# Nanobody design against a Bacteroidales DUF4313 domain-containing protein

Target, a DUF4313 domain-containing protein from Bacteroidales: MTGMHEKYSWEGIKFEIVFEDSQGNPLDAENMVFRFIYRDEAGQSCIISQNGDERINCVFRDGKLIGIFEPNTFRRGILTVERRFCREDPDFEKGYCPYGRQEATNIKII

Starting nanobody (numbered sequentially along the chain): QVQLQESGGGLVQAGGSLRLSCAASGNISSIVHMGWYRQAPGKEREFVAGIFRGSTYYADSVKGRFTISRDNAKNTVYLQMNSLKPEDTAVYYCAAFDLEDFKDYWGQGTQVTVSS

Here is the predicted structure of the unmutated complex.
């Protein structure tokens, strides 16, 4: 786990979003369908999402998926994220499997 | 909220064909899968066919006889059912998985009856 990244509430925040398989190999982020909900400790929330070419608070640039929070999106505290995504997976009868997980990030708003 | 409207069910003789339609409306921007399920009386609902990101998937019992397709401009999926058998008799439900609500939305179902 990398150390805590502290940001003032008036800073913009950019970070790379990476998807990995169970062996740690990177997956193709450009084709992932996802909705991530970030929350601070003051009740603020913001969504990063991708579904095909429709993106909210992220851009795909130079082979990387970059999440972006504008200045003043969050007020204080450690950001948590609720991750929801779907991956095509022919092992499932429907051909896809949804995944969901909530966890703390390494981002703290000071 | 997502609303699903099925149509195209009915009575058909064995060996015949039917085409079902399901139109999605409402907050559809986060729908990532659309598909068809069926339920015969006294049985559990079972998957029939679905589309995820342009790829199609079929239950083994319908492969080669049923074809699912999607009209993205109309947000409508179709189920072309050929070589129908009495075992295909069921209520057919359209379903859409919505990533924002992280759940399936269901239509009211349409009856398909295949007579011998």
């Amino acid at each position: 786990m990398t150390g805590m990244h502290e940001k003032y509430s008036w800073e913009g925040i950019k970070f790379e979003i990476v998807f990995e398989d169970s062996q740690g190999n990177p997956l193709d982020a450009e084709n992932m369908v996802f909705r991530f909900i970030y929350r601070d400790e003051a009740g603020q929330s913001c969504i990063i999402s991708q579904n095909g070419d429709e993106r909210i608070n992220c851009v795909f640039r130079d082979g990387k998926l970059i999440g972006i929070f504008e200045p003043n999106t969050f007020r204080r505290g450690i950001l948590t994220v609720e991750r929801r995504f779907c991956r095509e997976d022919p092992d499932f009868e429907k051909g896809y499997c949804p995944y969901g997980r909530q966890e703390a990030t390494n981002i703290k708003i000071i | 909220q997502v609303q699903l409207q099925e149509s195209g069910g009915g009575l058909v003789q064995a060996g015949g064909s039917l085409r079902l339609s399901c139109a999605a409306s409402g907050n559809i921007s986060s729908i990532v899968h659309m598909g068809w399920y069926r339920q015969a009386p006294g049985k559990e609902r079972e998957f029939v066919a679905g589309i995820f990101r342009g790829s199609t998937y079929y239950a083994d019992s319908v492969k080669g006889r049923f074809t699912i397709s999607r009209d993205n401009a109309k947000n409508t999926v179709y189920l072309q059912m050929n070589s129908l058998k009495p075992e295909d008799t069921a209520v057919y439900y359209c379903a859409a998985f919505d990533l924002e609500d992280f759940k399936d939305y269901w239509g009211q179902g349409t009856q398909v009856t295949v007579s011998s």

All structures here are computer models, and every effect on binding is predicted from them rather than measured.

Trial 1. Swapping serine 30 to arginine in the binder's CDR1 leaves computed binding about the same. Ser30 has no steady contact with the target. Arg30 reaches the target's Arg35, but this brings like charges together, which may cancel any benefit of the contact. The starting design remains the current lead.

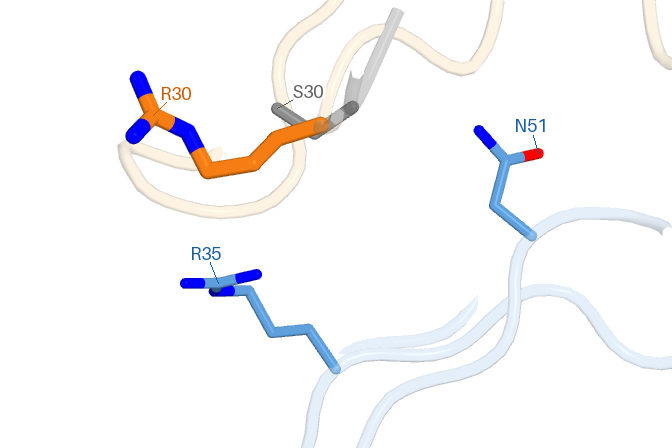
Serine 30 to arginine, with the old side chain in gray, the new one in orange and target residues Arg35 and Asn51 in blue. Each close-up shows one of several predicted models, with close polar atoms joined by dashes; the text follows the consensus of the predictions, so the two can differ.

Trial 2. Tyrosine 57 to lysine, in CDR2, is predicted to strengthen binding. Tyr57 hydrogen-bonds to the target's Glu88 and lies against Glu88, Lys94 and Gly95. Lys57 gives up Glu88, keeps the Lys94 and Gly95 contacts, and hydrogen-bonds to the backbone of Phe92 and Glu93 in the same target loop. A flexible side chain tipped with an amine probably suits the loop's backbone carbonyls. The binder's Phe52 also gains contact with target Val33, and its Ser55 settles against Glu88. This design becomes the current lead.

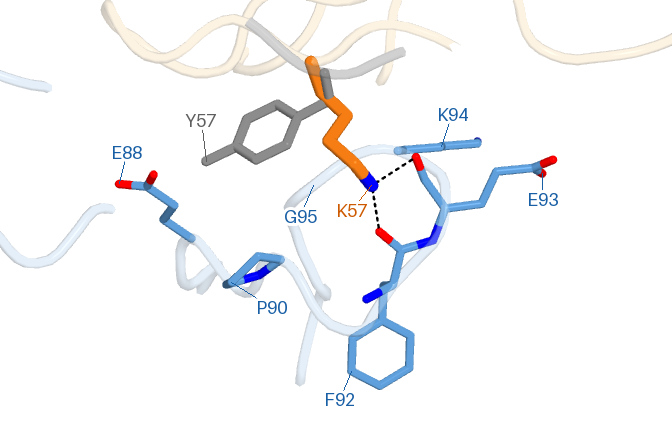
Tyrosine 57 to lysine, with target Glu88, Pro90 and Phe92 through Gly95.

Trial 3. With phenylalanine 52 to valine in CDR2 and leucine 99 to isoleucine in CDR3, the design scores far below the current lead. Phe52 spans the target's Val33, Cys86, Arg87, Glu88 and Tyr96. Leu99 rests on the target strands at Val33 through Arg35 and Arg84 through Cys86, and its backbone hydrogen-bonds to Arg84. The variant cannot be placed reliably on the target. Valine may be too small or isoleucine the wrong shape, but the two effects cannot be separated.

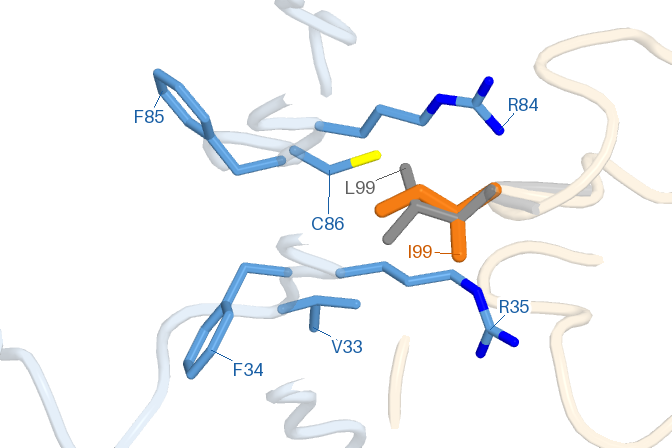
Leucine 99 to isoleucine, with target Val33 through Arg35 and Arg84 through Cys86.

Trial 4. Histidine 33 to tyrosine in CDR1, together with lysine 57 to tyrosine, is expected to give a much weaker binder. In the current lead, His33 touches the target's Lys94 and Tyr96, while Lys57 bonds to the loop backbone. Restoring Tyr57 undoes the swap from trial 2 and plausibly explains part of the drop. With no dependable model of the complex, the part played by Tyr33 is unknown.

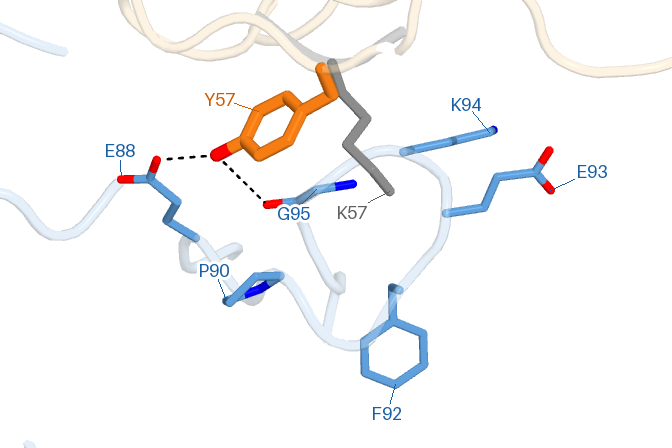
Lysine 57 to tyrosine, with target Glu88, Pro90 and Phe92 through Gly95.

Trial 5. Computed binding goes down sharply for phenylalanine 52 to glutamate combined with leucine 99 to isoleucine. No convincing binding position emerges. Glutamate would replace a broad aromatic contact with a negative charge near the target's Glu88, a likely mismatch. However, Ile99 is shared with trial 3 and could be responsible in both cases.

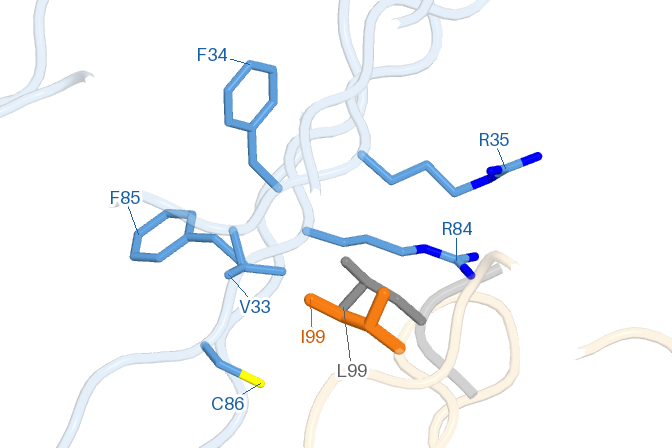
Leucine 99 to isoleucine, shown beside target Val33, Phe34, Arg35, Arg84, Phe85 and Cys86.

Trial 6. Phenylalanine 52 to leucine and leucine 99 to phenylalanine are together predicted to weaken binding greatly. The two residues simply trade places, yet the variant has no trustworthy fit to the target. This suggests that hydrophobicity alone is not enough, and that at least one of these sites needs a particular shape.

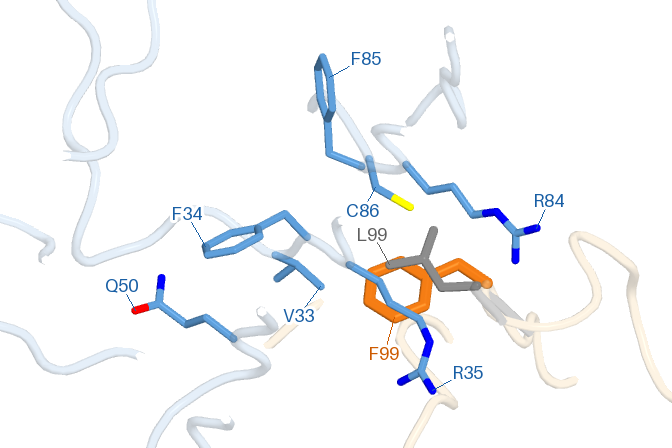
Leucine 99 to phenylalanine, with target Val33 through Arg35, Gln50 and Arg84 through Cys86.

Trial 7. A design carrying arginine 53 to leucine in CDR2 and phenylalanine 97 to tryptophan in CDR3 scores below the current lead. Leu53 keeps Arg53's contact with target Val33 but cannot make its hydrogen bond to the Asn31 backbone. Trp97 touches the same target residues as Phe97, namely Cys86, Tyr96 and Pro98. Elsewhere, the binder's Phe102 loses Pro98 and its Ser29 gains a backbone hydrogen bond to target Asn51. Either the missing Asn31 bond or the bulkier ring could account for the decline.

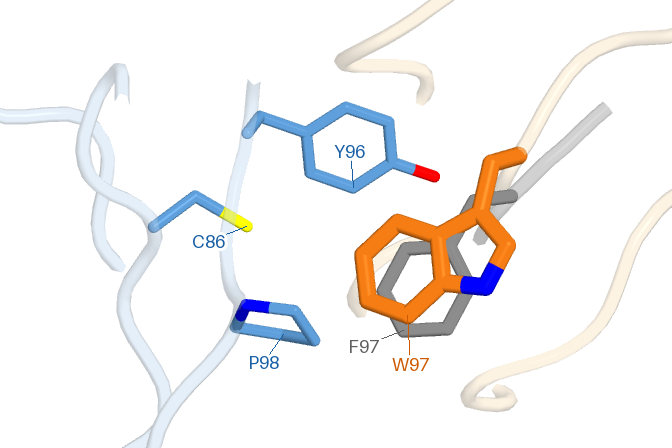
Phenylalanine 97 to tryptophan, with target Cys86, Tyr96 and Pro98.

Trial 8. Histidine 33 to tryptophan, paired with phenylalanine 102 to leucine in CDR3, is expected to make a much stronger binder. Trp33 keeps the histidine's contacts with target Lys94 and Tyr96 and adds a hydrogen bond to the Lys94 backbone. Its larger ring, which carries an NH donor, plausibly fits this spot better. Leu102 touches only target Arg84, whereas Phe102 also reaches Pro98 and Tyr99.

The binder's Ser29 and Arg53 gain hydrogen bonds to target Asn51 and Asn31 respectively, while its framework Tyr37 lets go of Lys94 and its Phe97 leaves Cys86. Neither swap can be credited alone, and both are carried forward in the new current lead.

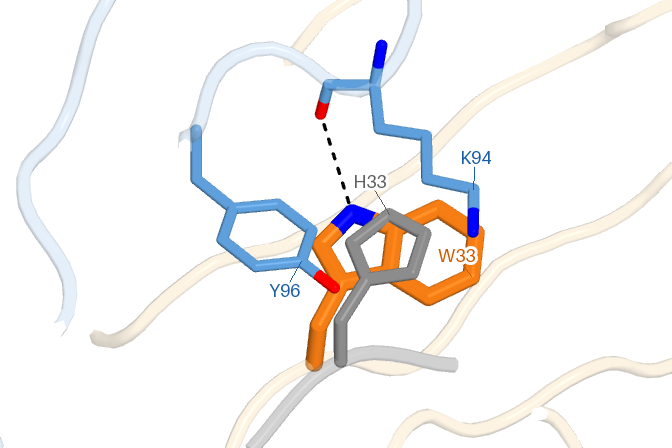
Histidine 33 to tryptophan, with target Lys94 and Tyr96.

Trial 9. Phenylalanine 52 to tyrosine with phenylalanine 97 to arginine sends computed binding far down. Tyr52 keeps most of the old contacts and adds a hydrogen bond to the target's Cys86 backbone, though it loses Val33. Arg97 gives up the ring's contacts with target Tyr96 and Pro98 and puts a positive charge near Lys94. The binder's Phe47 and Lys57 also lose touch with Lys94, and new contacts from its Val32 to Tyr96 and its Tyr37 to Glu93 do not compensate. Arg97 looks the likelier cause, but it is not tested alone.

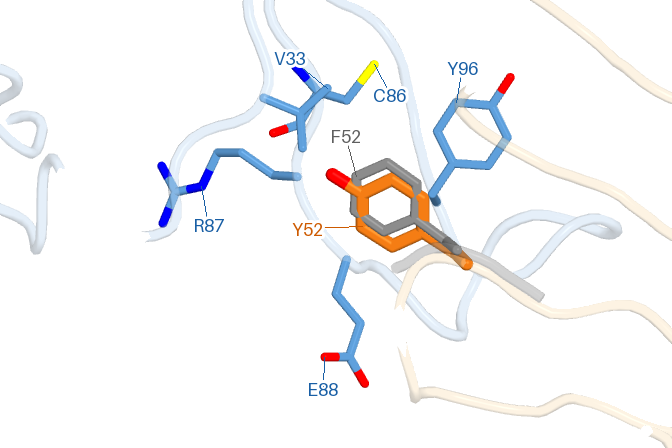
Phenylalanine 52 to tyrosine, with target Val33, Cys86 through Glu88 and Tyr96.

Trial 10. Reverting tryptophan 33 to histidine and lysine 57 to tyrosine yields a design that scores far below the current lead. His33 touches only the target's Tyr96. Tyr57 regains its bond to Glu88 but lacks the lysine's hydrogen bonds to the backbone of Pro90, Phe92 and Glu93. The binder's Tyr37 returns to Lys94, and its Ser55 lies less closely against Glu88. Since Leu102 is still present, the result supports the value of Trp33 and Lys57 as a pair, probably through their hold on the loop backbone.

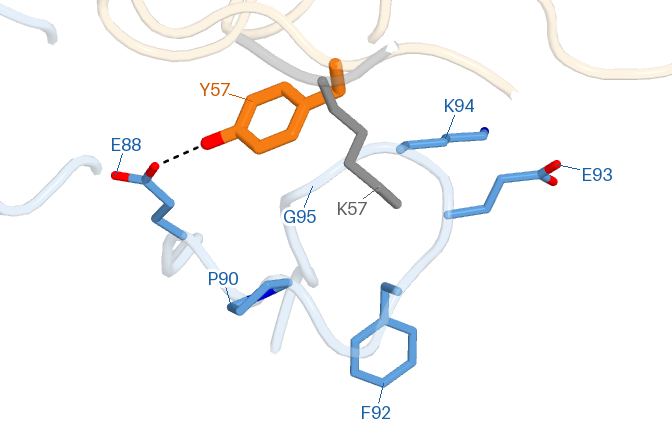
Lysine 57 to tyrosine, shown beside target Glu88, Pro90, Phe92, Glu93, Lys94 and Gly95.

Trial 11. Valine 32 to glycine, in CDR1, is predicted to weaken binding severely. The binder's Val32 sits against the target's Val33, whereas Gly32 only grazes Val33 and Asn51. The binder's Lys57 and Leu99 pick up contacts with Glu93 and Val33 respectively, without making up the loss. Glycine removes a nonpolar contact and may also leave CDR1 too flexible.

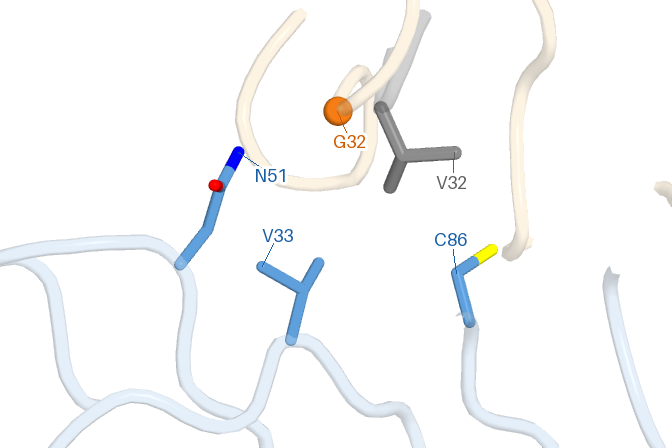
Valine 32 to glycine, with target Val33, Asn51 and Cys86.

Trial 12. The swap of valine 32 to asparagine also scores far below the current lead. Asn32 still touches target Val33, and the binder's Lys57 gains contact with Glu93, so the contacts alone do not explain the drop. Taken with the glycine result, it suggests that this position needs a nonpolar side chain, for which a polar amide of similar size is a poor substitute.

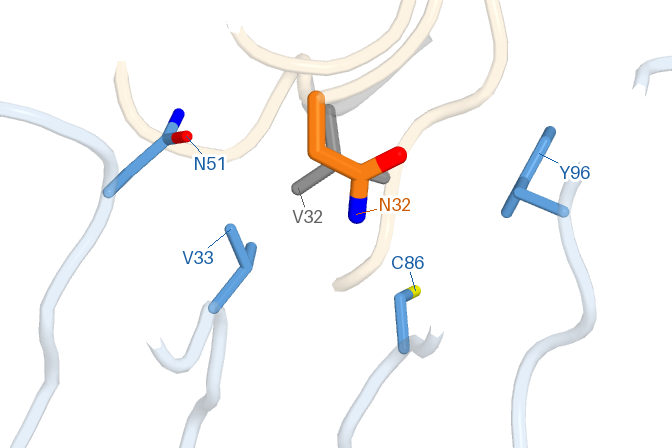
Valine 32 to asparagine, with target Val33, Asn51, Cys86 and Tyr96.

Trial 13. When isoleucine 31 to valine in CDR1 accompanies leucine 99 to aspartate, computed binding falls steeply. Ile31 bonds to target Asn51 through its backbone, which valine could in principle do too. Leu99 lies against target Phe34, Arg35, Arg84 and Cys86, and aspartate offers much less nonpolar surface, even if its charge seems to suit the arginines. Asp99 is the more suspect swap, though the variant's placement is too uncertain to confirm this.

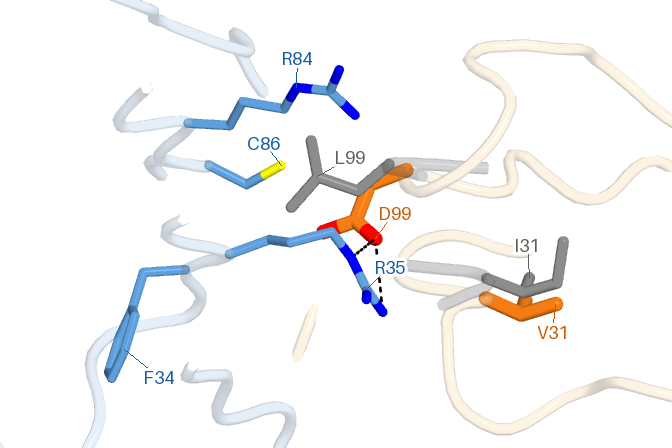
Leucine 99 to aspartate and isoleucine 31 to valine, with target Phe34, Arg35, Arg84 and Cys86.

Trial 14. Tryptophan 33 to arginine plus arginine 53 to leucine is expected to produce a far weaker binder. The modelling settles on no clear complex. Arg33 would put a positive charge where the tryptophan ring meets target Lys94 and Tyr96, and Leu53 could not reproduce Arg53's hydrogen bonds to Asn31. Both may contribute.

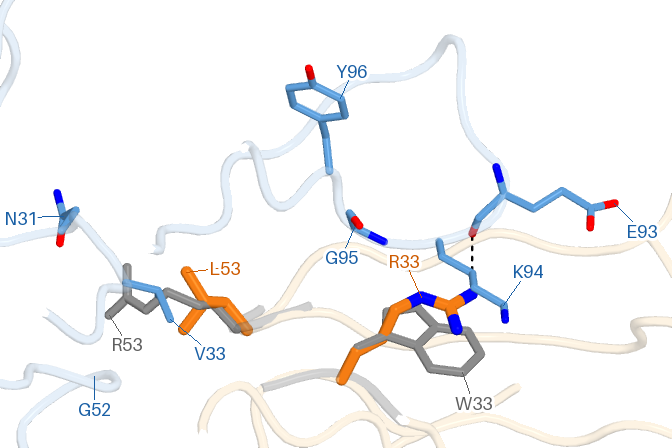
Tryptophan 33 to arginine and arginine 53 to leucine, with target Asn31, Val33, Gly52 and Glu93 through Tyr96.

Trial 15. Combining tryptophan 33 to tyrosine with phenylalanine 97 to tryptophan gives a design that scores far below the current lead. Both original residues touch the target's Tyr96, and the variant has no reliable position on the target. Tyrosine may miss the bond to the Lys94 backbone, or Trp97 may crowd the site. Keeping both positions aromatic is evidently not sufficient.

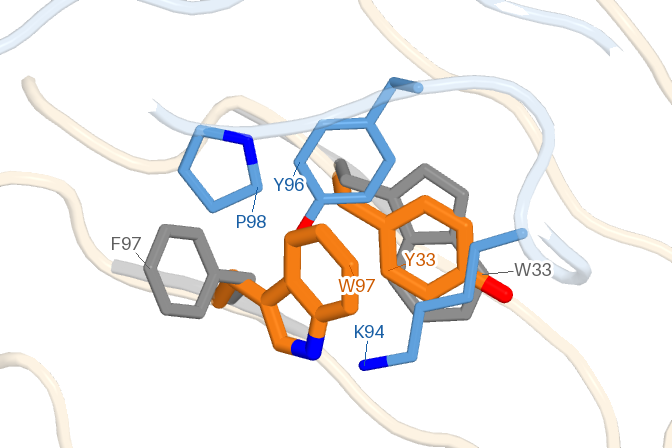
Phenylalanine 97 to tryptophan and tryptophan 33 to tyrosine, laid onto the earlier design's pose, with target Lys94, Tyr96 and Pro98.

Trial 16. In CDR3, leucine 99 to glutamate and glutamate 100 to lysine are predicted to weaken binding greatly. Glu100 forms a salt bridge with target Arg35 and a backbone hydrogen bond to Arg84. Lysine would turn that attraction into repulsion, while Glu99 would put a charge in place of the leucine's nonpolar contact. These explanations remain inferences, as no credible complex is found.

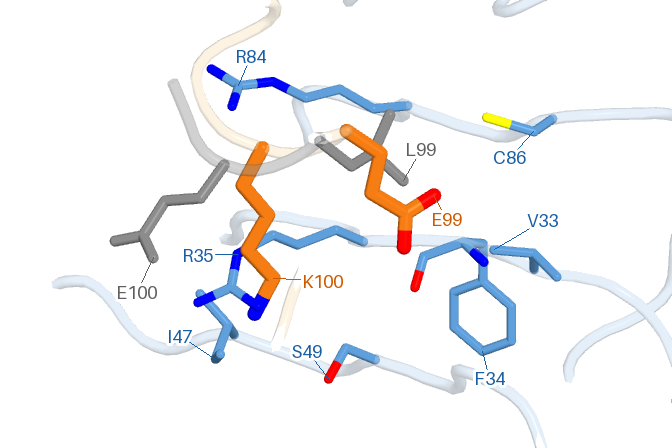
Leucine 99 to glutamate and glutamate 100 to lysine, laid onto the earlier design's pose, with target Val33 through Arg35, Ile47, Ser49, Arg84 and Cys86.

Trial 17. Phenylalanine 97 to tyrosine makes little difference to predicted binding. Tyr97 rests against the target's Tyr96 and Pro98 just as Phe97 does, and its hydroxyl finds no new partner on the target. The shared six-membered ring seems to be what counts. The current lead keeps Phe97.

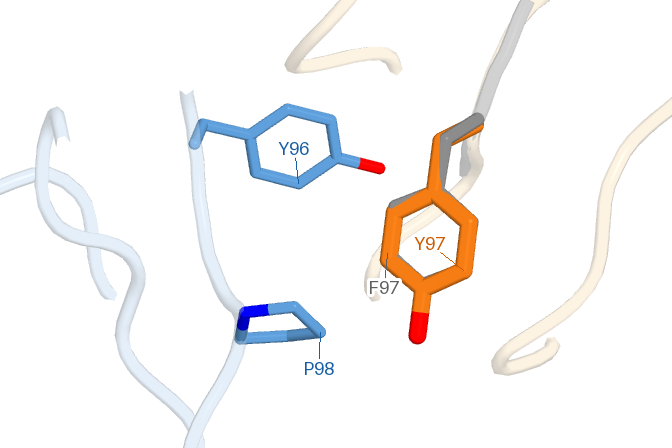
Phenylalanine 97 to tyrosine, with target Tyr96 and Pro98.

The best design overall comes from trial 8 and carries tyrosine 57 to lysine, histidine 33 to tryptophan and phenylalanine 102 to leucine. It is expected to be a much stronger binder than the starting nanobody, although confidence in its modelled interface is only moderate.

Final nanobody: QVQLQESGGGLVQAGGSLRLSCAASGNISSIVWMGWYRQAPGKEREFVAGIFRGSTKYADSVKGRFTISRDNAKNTVYLQMNSLKPEDTAVYYCAAFDLEDLKDYWGQGTQVTVSS

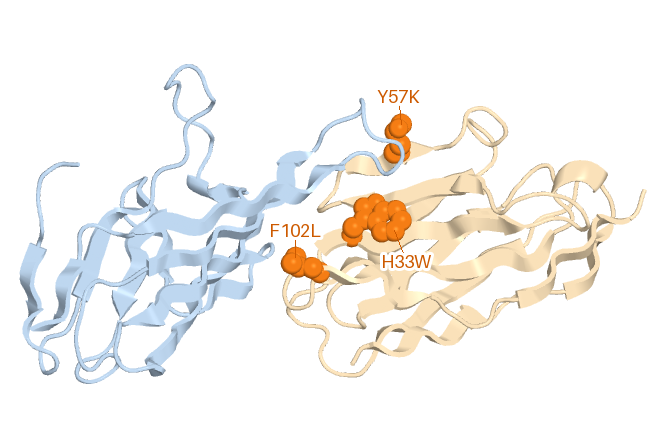
The whole final complex, with the target in pale blue, the binder in pale orange and the side chains that differ from the start as orange spheres.

The predictions favor a binder that grips the backbone of the target's loop from Pro90 to Gly95. Lysine at binder position 57 and tryptophan at 33 supply those hydrogen bonds, although only the lysine is tested alone. Framework Phe47 lies against the same loop, and the binder's Asp104 forms a salt bridge with Lys94.

On the target's strands, the predictions favor well-fitted nonpolar side chains: valine at binder position 32 against Val33, and phenylalanine or tyrosine at 97 against Tyr96 and Pro98. The binder's Phe52 and Leu99 make broad contacts and are best kept, since every variant altering either scores far lower, though always with a second swap present. Leu102 beside target Arg84 is retained, but its own contribution is unknown. Polar support comes from the binder's Glu100 with Arg35, Arg53 with Asn31, Ser55 with Glu88, and the CDR1 backbone with Asn51.

The predictions argue most directly against glycine or asparagine at binder position 32 and a return to tyrosine at 57. Paired swaps also suggest avoiding acidic residues at 52 or 99, leucine at 53, tryptophan at 97, and positive charge at 33, 97 or 100, where it would face the target's Lys94 or Arg35.